The target is a cupin from Actinomycetes: MTYVDLFQSAVRLAEVGGRIEVGERRMVGDAPGWQVAVFRVETDAELHADLWEMHPSSDEVVCVWSGGLRIVLRDAVGDGEGPPVALGPGGAFVVPRGRWHRLEADGPVEVMSIGVRTGTHLEPRADGVGVRG

The starting design is an 81-residue minibinder: MTEKERLDIEIKRVHAEMMSLIKNNKGLTAEQLKEQAEALFEKGMGIIKQMKAAGANPAYGNSNLEIFGLLLKQMYEKKAQ

Folding the sequences together gives this model.
């Protein structure tokens, strides 16, 4: 039995066998299995609002522990964006597999992410406006 | 200006340089891209080391290195096609 501080380490759930391991939190990477990670951040920049992310290997749960968060999905077809979806504490959003998305916040937030990071792709936002205060 | 404030400006500037290299590299050979990328990694790692020594939070910088690495990998895979 192992205590885990989720602000320091991530939990990884094996795809088979029901094993749970404690490990380094990764933003990207090709380690298999589901990662449960919690981010405590103060600003938009720390959420990497200047980037789009896409996870082809699973849906992703984004859940707010404290503060407020907005999720923006890029349209599945075309170059547009959907409206921001606001989340508060206890709110969660399921990002569909393969959908490009970004997170933004106006202040401190604690957010939990659950998903498979294998094959993650990133793309810079064209104008970079999301990281300026 | 405090040391923490200076380091925050510097790491944000390095992030911007990294993003610029990702966006503007069509005129570079694979060797030139590698050299410039390595220089930026070293610069970012150096700033992160200074942030840790100054008691500043290195998390943003650490994430930037991970992101830059993935973006470069993605780019290199495309150029190899």
């Amino acid at each position: 039995m192992t205590y885990v501080d989720l602000f320091q380490s991530a939990v990884r759930l094996a795809e088979v066998g029901g094993r749970i391991e404690v490990g380094e939190r990764r933003m990207v990477g090709d380690a298999p299995g589901w990662q449960v990670a919690v981010f405590r951040v103060e600003t938009d920049a720390e959420l990497h609002a200047d980037l789009w992310e896409m996870h082809p290997s699973s849906d992703e749960v984004v859940c707010v522990w404290s503060g407020g968060l907005r999720i923006v999905l890029r349209d599945a077809v075309g170059d547009g964006e959907g409206p921001p979806v606001a989340l508060g504490p206890g709110g969660a959003f399921v990002v569909p597999r393969g959908r490009w998305h970004r997170l933004e916040a106006d202040g401190p937030v604690e957010v939990m992410s659950i998903g498979v990071r294998t094959g993650t792709h990133l793309e810079p936002r064209a104008d970079g406006v999301g990281v300026r205060g | 200006m405090t040391e923490k404030e200076r380091l925050d400006i510097e790491i944000k500037r390095v992030h911007a340089e990294m993003m610029s290299l990702i966006k503007n590299n069509k005129g570079l050979t694979a060797e030139q891209l590698k050299e410039q990328a390595e220089a930026l990694f070293e610069k970012g790692m150096g700033i992160i080391k200074q942030m840790k020594a100054a008691g500043a939070n290195p998390a943003y910088g650490n994430s930037n290195l991970e992101i830059f690495g993935l973006l470069l990998k993605q780019m290199y895979e495309k150029k190899a096609q």

Binder helix 3, flanked by helix 1, lies across a hydrophobic patch formed by target Met27, Val28, Leu51, Leu122 and Pro124. Target Arg26, Glu46, His48 and Asp50 add polar groups to the site. All structures and binding outcomes here are computational estimates, with no measurement behind them. Each round mutates the parent sequence, meaning the best binder so far, and is compared with it.

## Round 1: Position 71

Leu71, in helix 3, rests against target Leu122 and Pro124. What does Leu71→His do?

Predicted binding is far weaker, and the binder has no reliable placement. A rigid, polar ring may fit poorly against these nonpolar side chains.

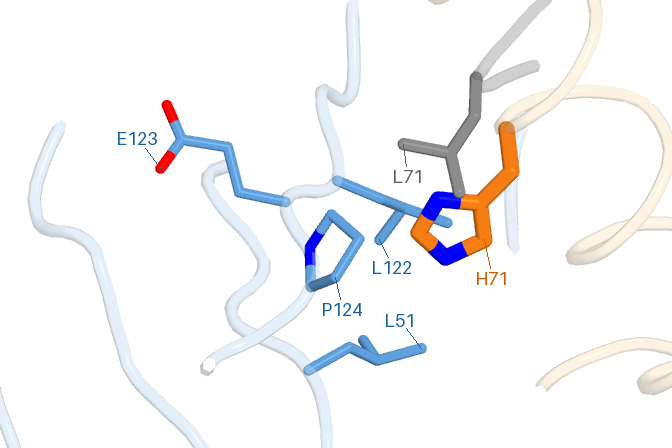
Leu71→His is shown with the old side chain gray, the new one orange, and target Leu51, Leu122 and Pro124 blue. These views use one predicted model apiece and draw its polar contacts as dashes; the text counts only contacts that most of the models share.

## Round 2: Position 60

Tyr60, early in helix 3, touches target Ala45, Glu46 and His48. How does Tyr60→Leu fare?

Computed binding goes up, and Leu60 joins the parent sequence. It keeps only the Glu46 contact, while binder Ala59 now meets target Gln8. The smaller side chain may let this end of the helix settle better.

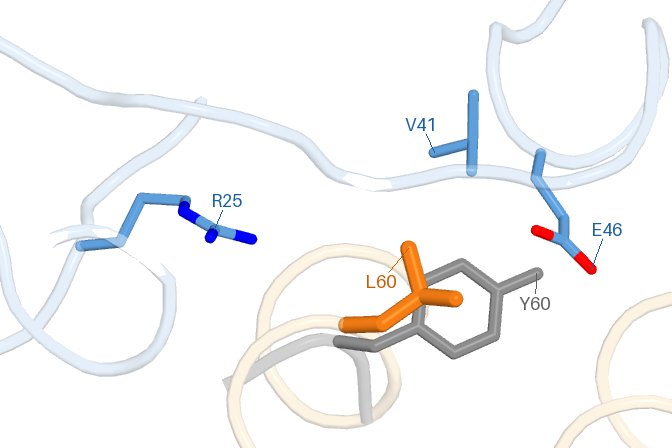
Tyr60→Leu appears beside target Arg25, Val41 and Glu46, with the old binder overlaid on the new pose.

## Round 3: Positions 67 and 70

In helix 3, Ile67 contacts target Met27, His48 and Leu122, and Leu70 contacts target Val28 and Leu122. What follows from Ile67→Leu + Leu70→Val?

Predicted binding is reduced. Both replacements keep the same partners, so side-chain shape may matter, though neither mutation can be singled out.

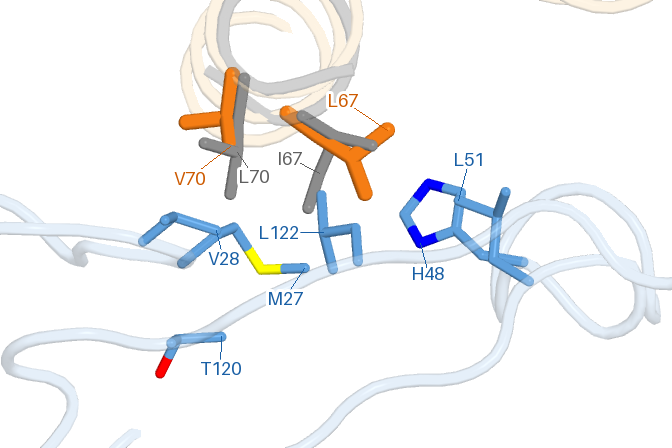
Ile67→Leu + Leu70→Val is drawn with target Met27, Val28, His48 and Leu122.

## Round 4: Positions 57 and 66

Loop residue Asn57 hydrogen-bonds to target Phe7's backbone and touches target Gln8. Glu66, in helix 3, meets the target through an Arg26 salt bridge, a Met27 backbone hydrogen bond and Val28 packing. What about Asn57→Asp + Glu66→Trp?

Computed binding goes down. Asp57 only grazes its partners, Trp66 retains packing without polar bonds, and the binder shifts, losing salt bridges to target Glu46 and Asp50. Either mutation could be responsible.

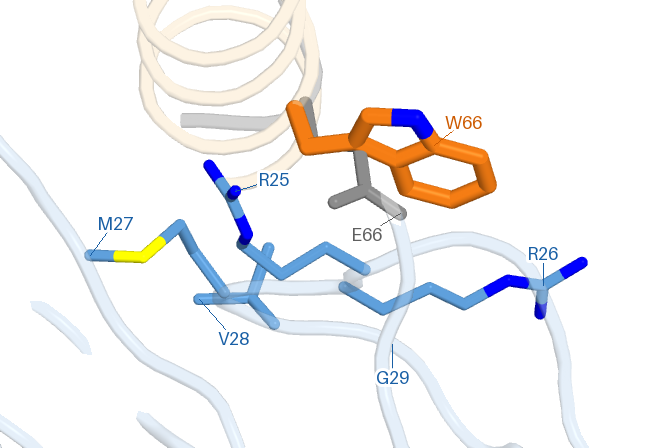
Glu66→Trp is shown near target Arg26, Met27 and Val28.

## Round 5: Positions 63 and 74

Along helix 3, Ser63 touches target Met27, and Gln74 hydrogen-bonds to target Leu122's backbone. What happens with Ser63→Leu + Gln74→Tyr?

Predicted binding is greatly reduced, and no dependable complex emerges. Crowding at 63 or a lost hydrogen bond at 74 could explain it.

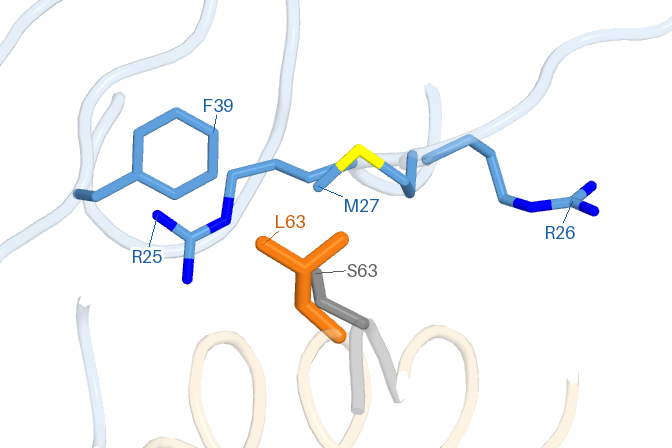
Ser63→Leu appears with target Arg25, Met27 and Phe39.

## Round 6: Positions 15 and 57

His15, in helix 1, hydrogen-bonds to the target backbone at Ala45, as binder Asn57 does at Phe7. How does His15→Thr + Asn57→Thr compare?

Predicted binding is weaker. Thr15 makes no lasting contact, and Thr57 only touches target Gln8. Despite new contacts elsewhere, losing one or both hydrogen bonds is the likely cost.

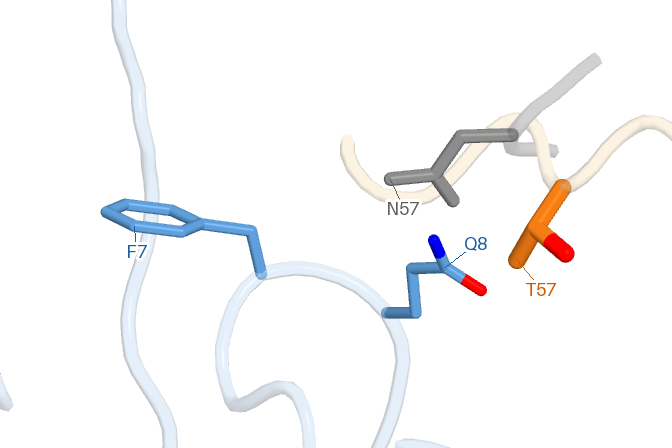
Asn57→Thr is drawn beside target Phe7 and Gln8.

## Round 7: Position 66

Glu66 pairs with target Arg26 and bonds to target Met27's backbone. What is the effect of Glu66→Leu?

Computed binding goes down. Leucine merely brushes target Arg25 and Val28. It can form neither polar bond, suggesting that the carboxylate matters here.

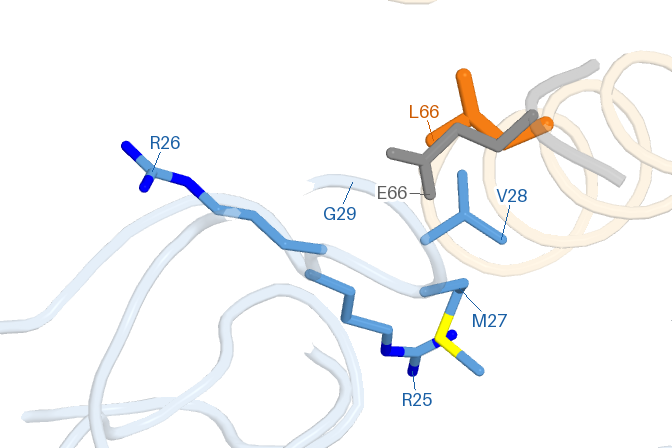
Glu66→Leu is shown with target Arg25, Arg26, Met27 and Val28.

## Round 8: Position 71

Leu71 lies against target Leu51, Leu122 and Pro124. Where does Leu71→Glu lead?

Predicted binding is stronger, and Glu71 is carried forward. It still touches Leu122 and Pro124. Binder Met19 and Ile22 gain contacts with target Asp50 and Pro124 respectively, and binder Lys52 pairs with target Glu24. That salt bridge also appears in losing variants, and Glu71 has no charged partner, so the contacts do not clearly explain the gain.

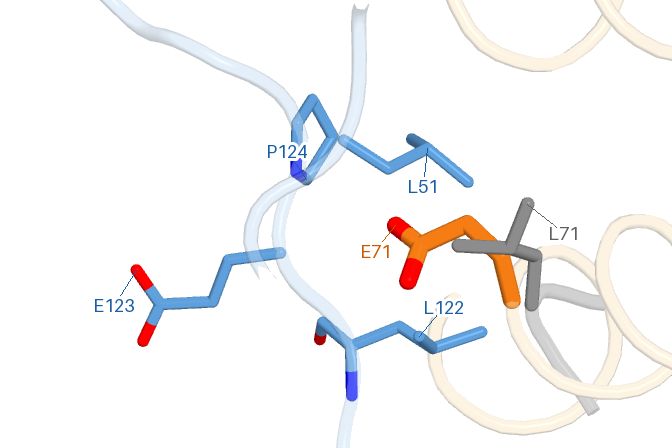
Leu71→Glu appears beside target Leu51, Leu122 and Pro124.

## Round 9: Position 67

Ile67 sits among target Met27, His48 and Leu122. What does Ile67→Lys change?

Computed binding goes down sharply, leaving the binder's placement uncertain. Lysine probably buries a charge in largely nonpolar surroundings.

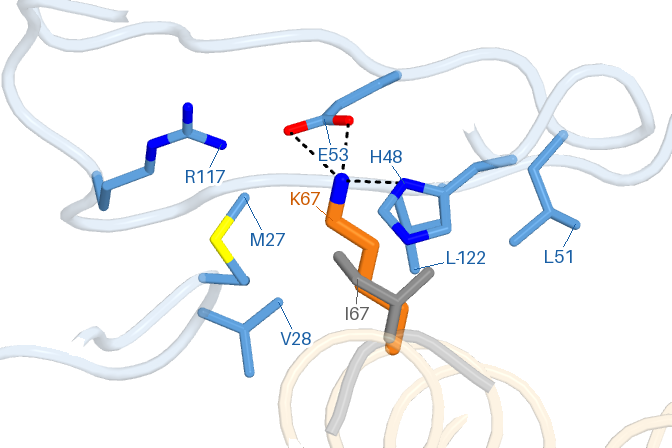
Ile67→Lys is drawn among target Met27, His48, Leu51 and Leu122.

## Round 10: Position 59

Ala59, near the start of helix 3, touches target Gln8. How does Ala59→Leu perform?

Predicted binding is reduced. Leucine keeps that contact and also reaches target Arg25, so the contacts offer no explanation.

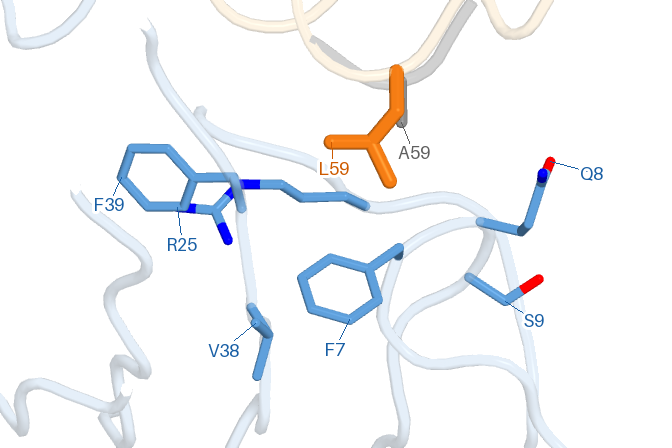
Ala59→Leu is shown near target Phe7, Gln8 and Arg25.

## Round 11: Position 66

Glu66 still engages target Arg26, Met27 and Val28. What comes of Glu66→Arg?

Predicted binding is much weaker, with no trustworthy bound arrangement. Reversing the charge likely turns attraction to Arg26 into repulsion, consistent with the milder loss for neutral leucine.

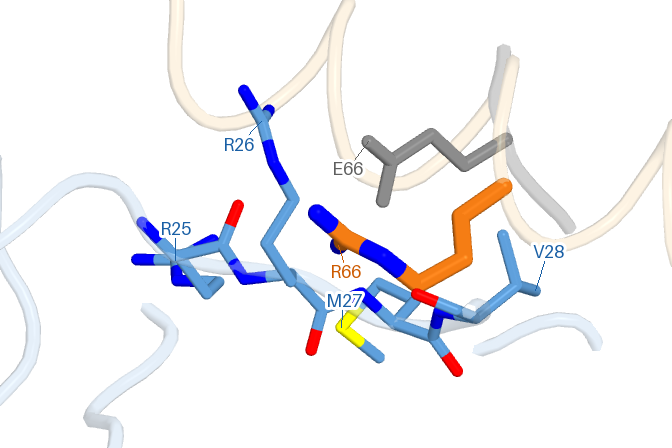
Glu66→Arg is overlaid on the parent sequence's pose beside target Arg25, Arg26, Met27 and Val28.

## Round 12: Position 71

Glu71 contacts target Leu122 and Pro124. What results from Glu71→Asn?

Computed binding goes down. Asparagine trades Pro124 for target Leu51, and binder Met19, Lys52 and Phe68 lose contacts. Its short side chain may hold a polar amide too close to the hydrophobic patch.

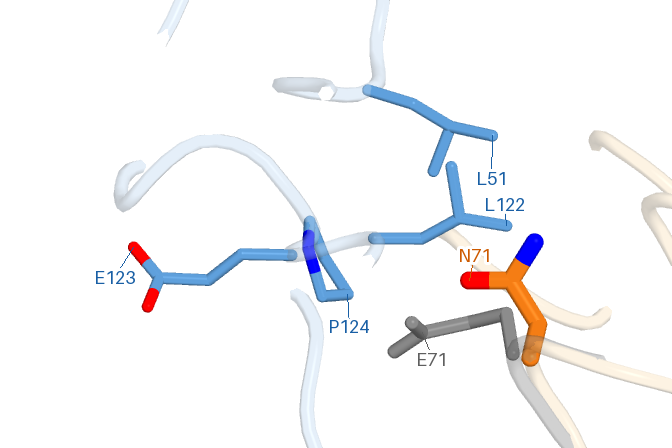
Glu71→Asn appears with target Leu51, Leu122 and Pro124.

## Round 13: Positions 57 and 70

Asn57 bonds to target Phe7's backbone, while Leu70 covers target Val28 and Leu122. How does Asn57→His + Leu70→Gln turn out?

Predicted binding is far weaker. His57 loses the hydrogen bond, Gln70 keeps only Val28, and binder Gln74 loses its bond to target Leu122. Both lost bonding and lost hydrophobic cover may contribute.

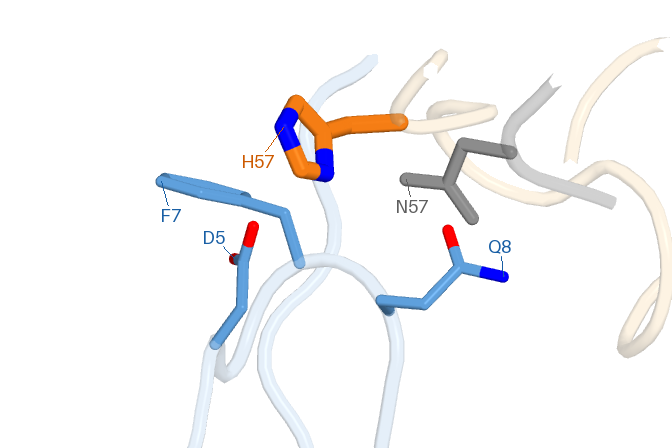
Asn57→His is drawn with target Asp5, Phe7 and Gln8.

## Round 14: Positions 71 and 75

Glu71 touches target Leu122 and Pro124, while Met75, a helical turn later, has no consistent partner. What does Glu71→Ala + Met75→Gln do?

Predicted binding is improved, and both mutations enter the parent sequence. Ala71 touches Leu122, Gln75 skims Pro124, and binder Gln74 gains a hydrogen bond to target Thr120's backbone and contact with target His121. The helix may sit closer, but neither mutation is tested alone.

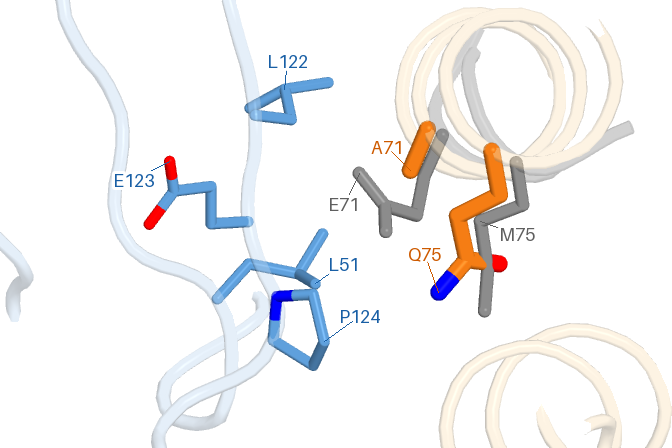
Glu71→Ala + Met75→Gln is shown beside target Leu122, Glu123 and Pro124.

## Round 15: Position 68

Phe68, in helix 3, leans on target His48 and Leu51. What happens with Phe68→Leu?

Predicted binding is about unchanged, and the parent sequence keeps Phe68. Leucine hardly reaches either partner, while binder Asn64 gains contact with target His48. The ring appears dispensable.

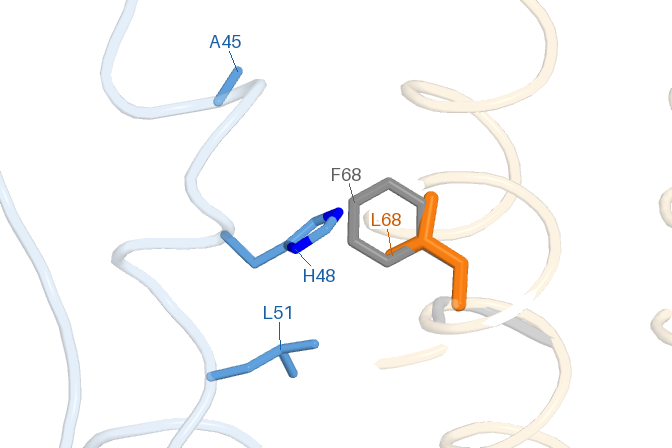
Phe68→Leu appears near target Ala45, His48 and Leu51.

## Round 16: Positions 12 and 60

Lys12, in helix 1, forms a salt bridge with target Glu46, and Leu60 touches target Val41 and Glu46. How does Lys12→Ser + Leu60→Phe fare?

Computed binding goes down. Ser12 has no stable contact, while Phe60 keeps leucine's partners. The lost salt bridge may be responsible, or a ring at 60 may fit less well, as tyrosine suggests.

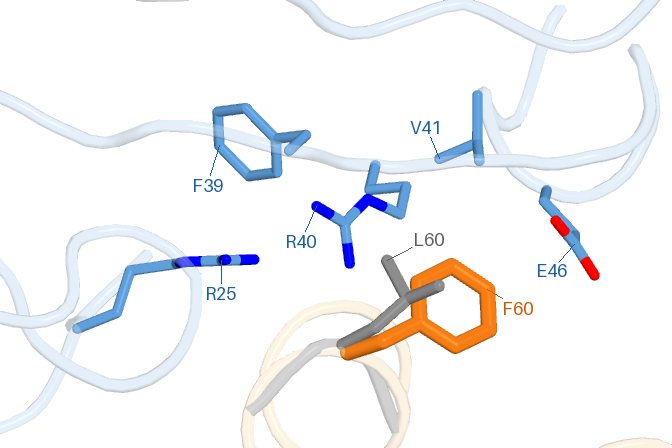
Leu60→Phe is drawn with target Phe39, Val41 and Glu46.

## What the predictions favor

The best design comes from round 14 and differs from the start by Tyr60→Leu + Leu71→Ala + Met75→Gln. Its predicted binding is far stronger than the start's, and its interface is modelled with confidence.

Its sequence is: MTEKERLDIEIKRVHAEMMSLIKNNKGLTAEQLKEQAEALFEKGMGIIKQMKAAGANPALGNSNLEIFGLALKQQYEKKAQ

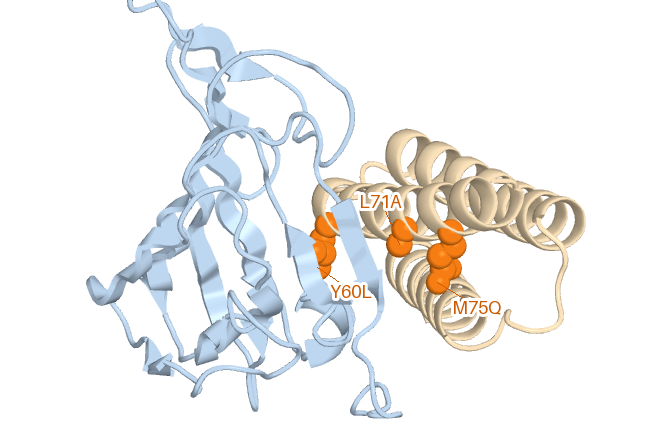
The final complex shows the target in pale blue, the binder in pale orange, and side chains changed from the start as orange spheres.

The predictions favor a hydrophobic center on helix 3: Ile67 against target Met27, His48 and Leu122, and Leu70 against target Val28 and Leu122. Beside it, they favor an acidic Glu66 for target Arg26 and the Met27 backbone.

Paired mutations give less direct support for keeping Ser63 small, Asn57 and Gln74 as amides that bond to the target backbone, and Lys12 positive opposite target Glu46. Alanine beats leucine at 59, and leucine beats tyrosine at 60. Position 71 follows no simple polarity rule, doing best as alanine alongside Gln75, while 68 accepts phenylalanine or leucine.

The predictions argue most clearly against a positive charge at binder position 66 or 67 and histidine at 71.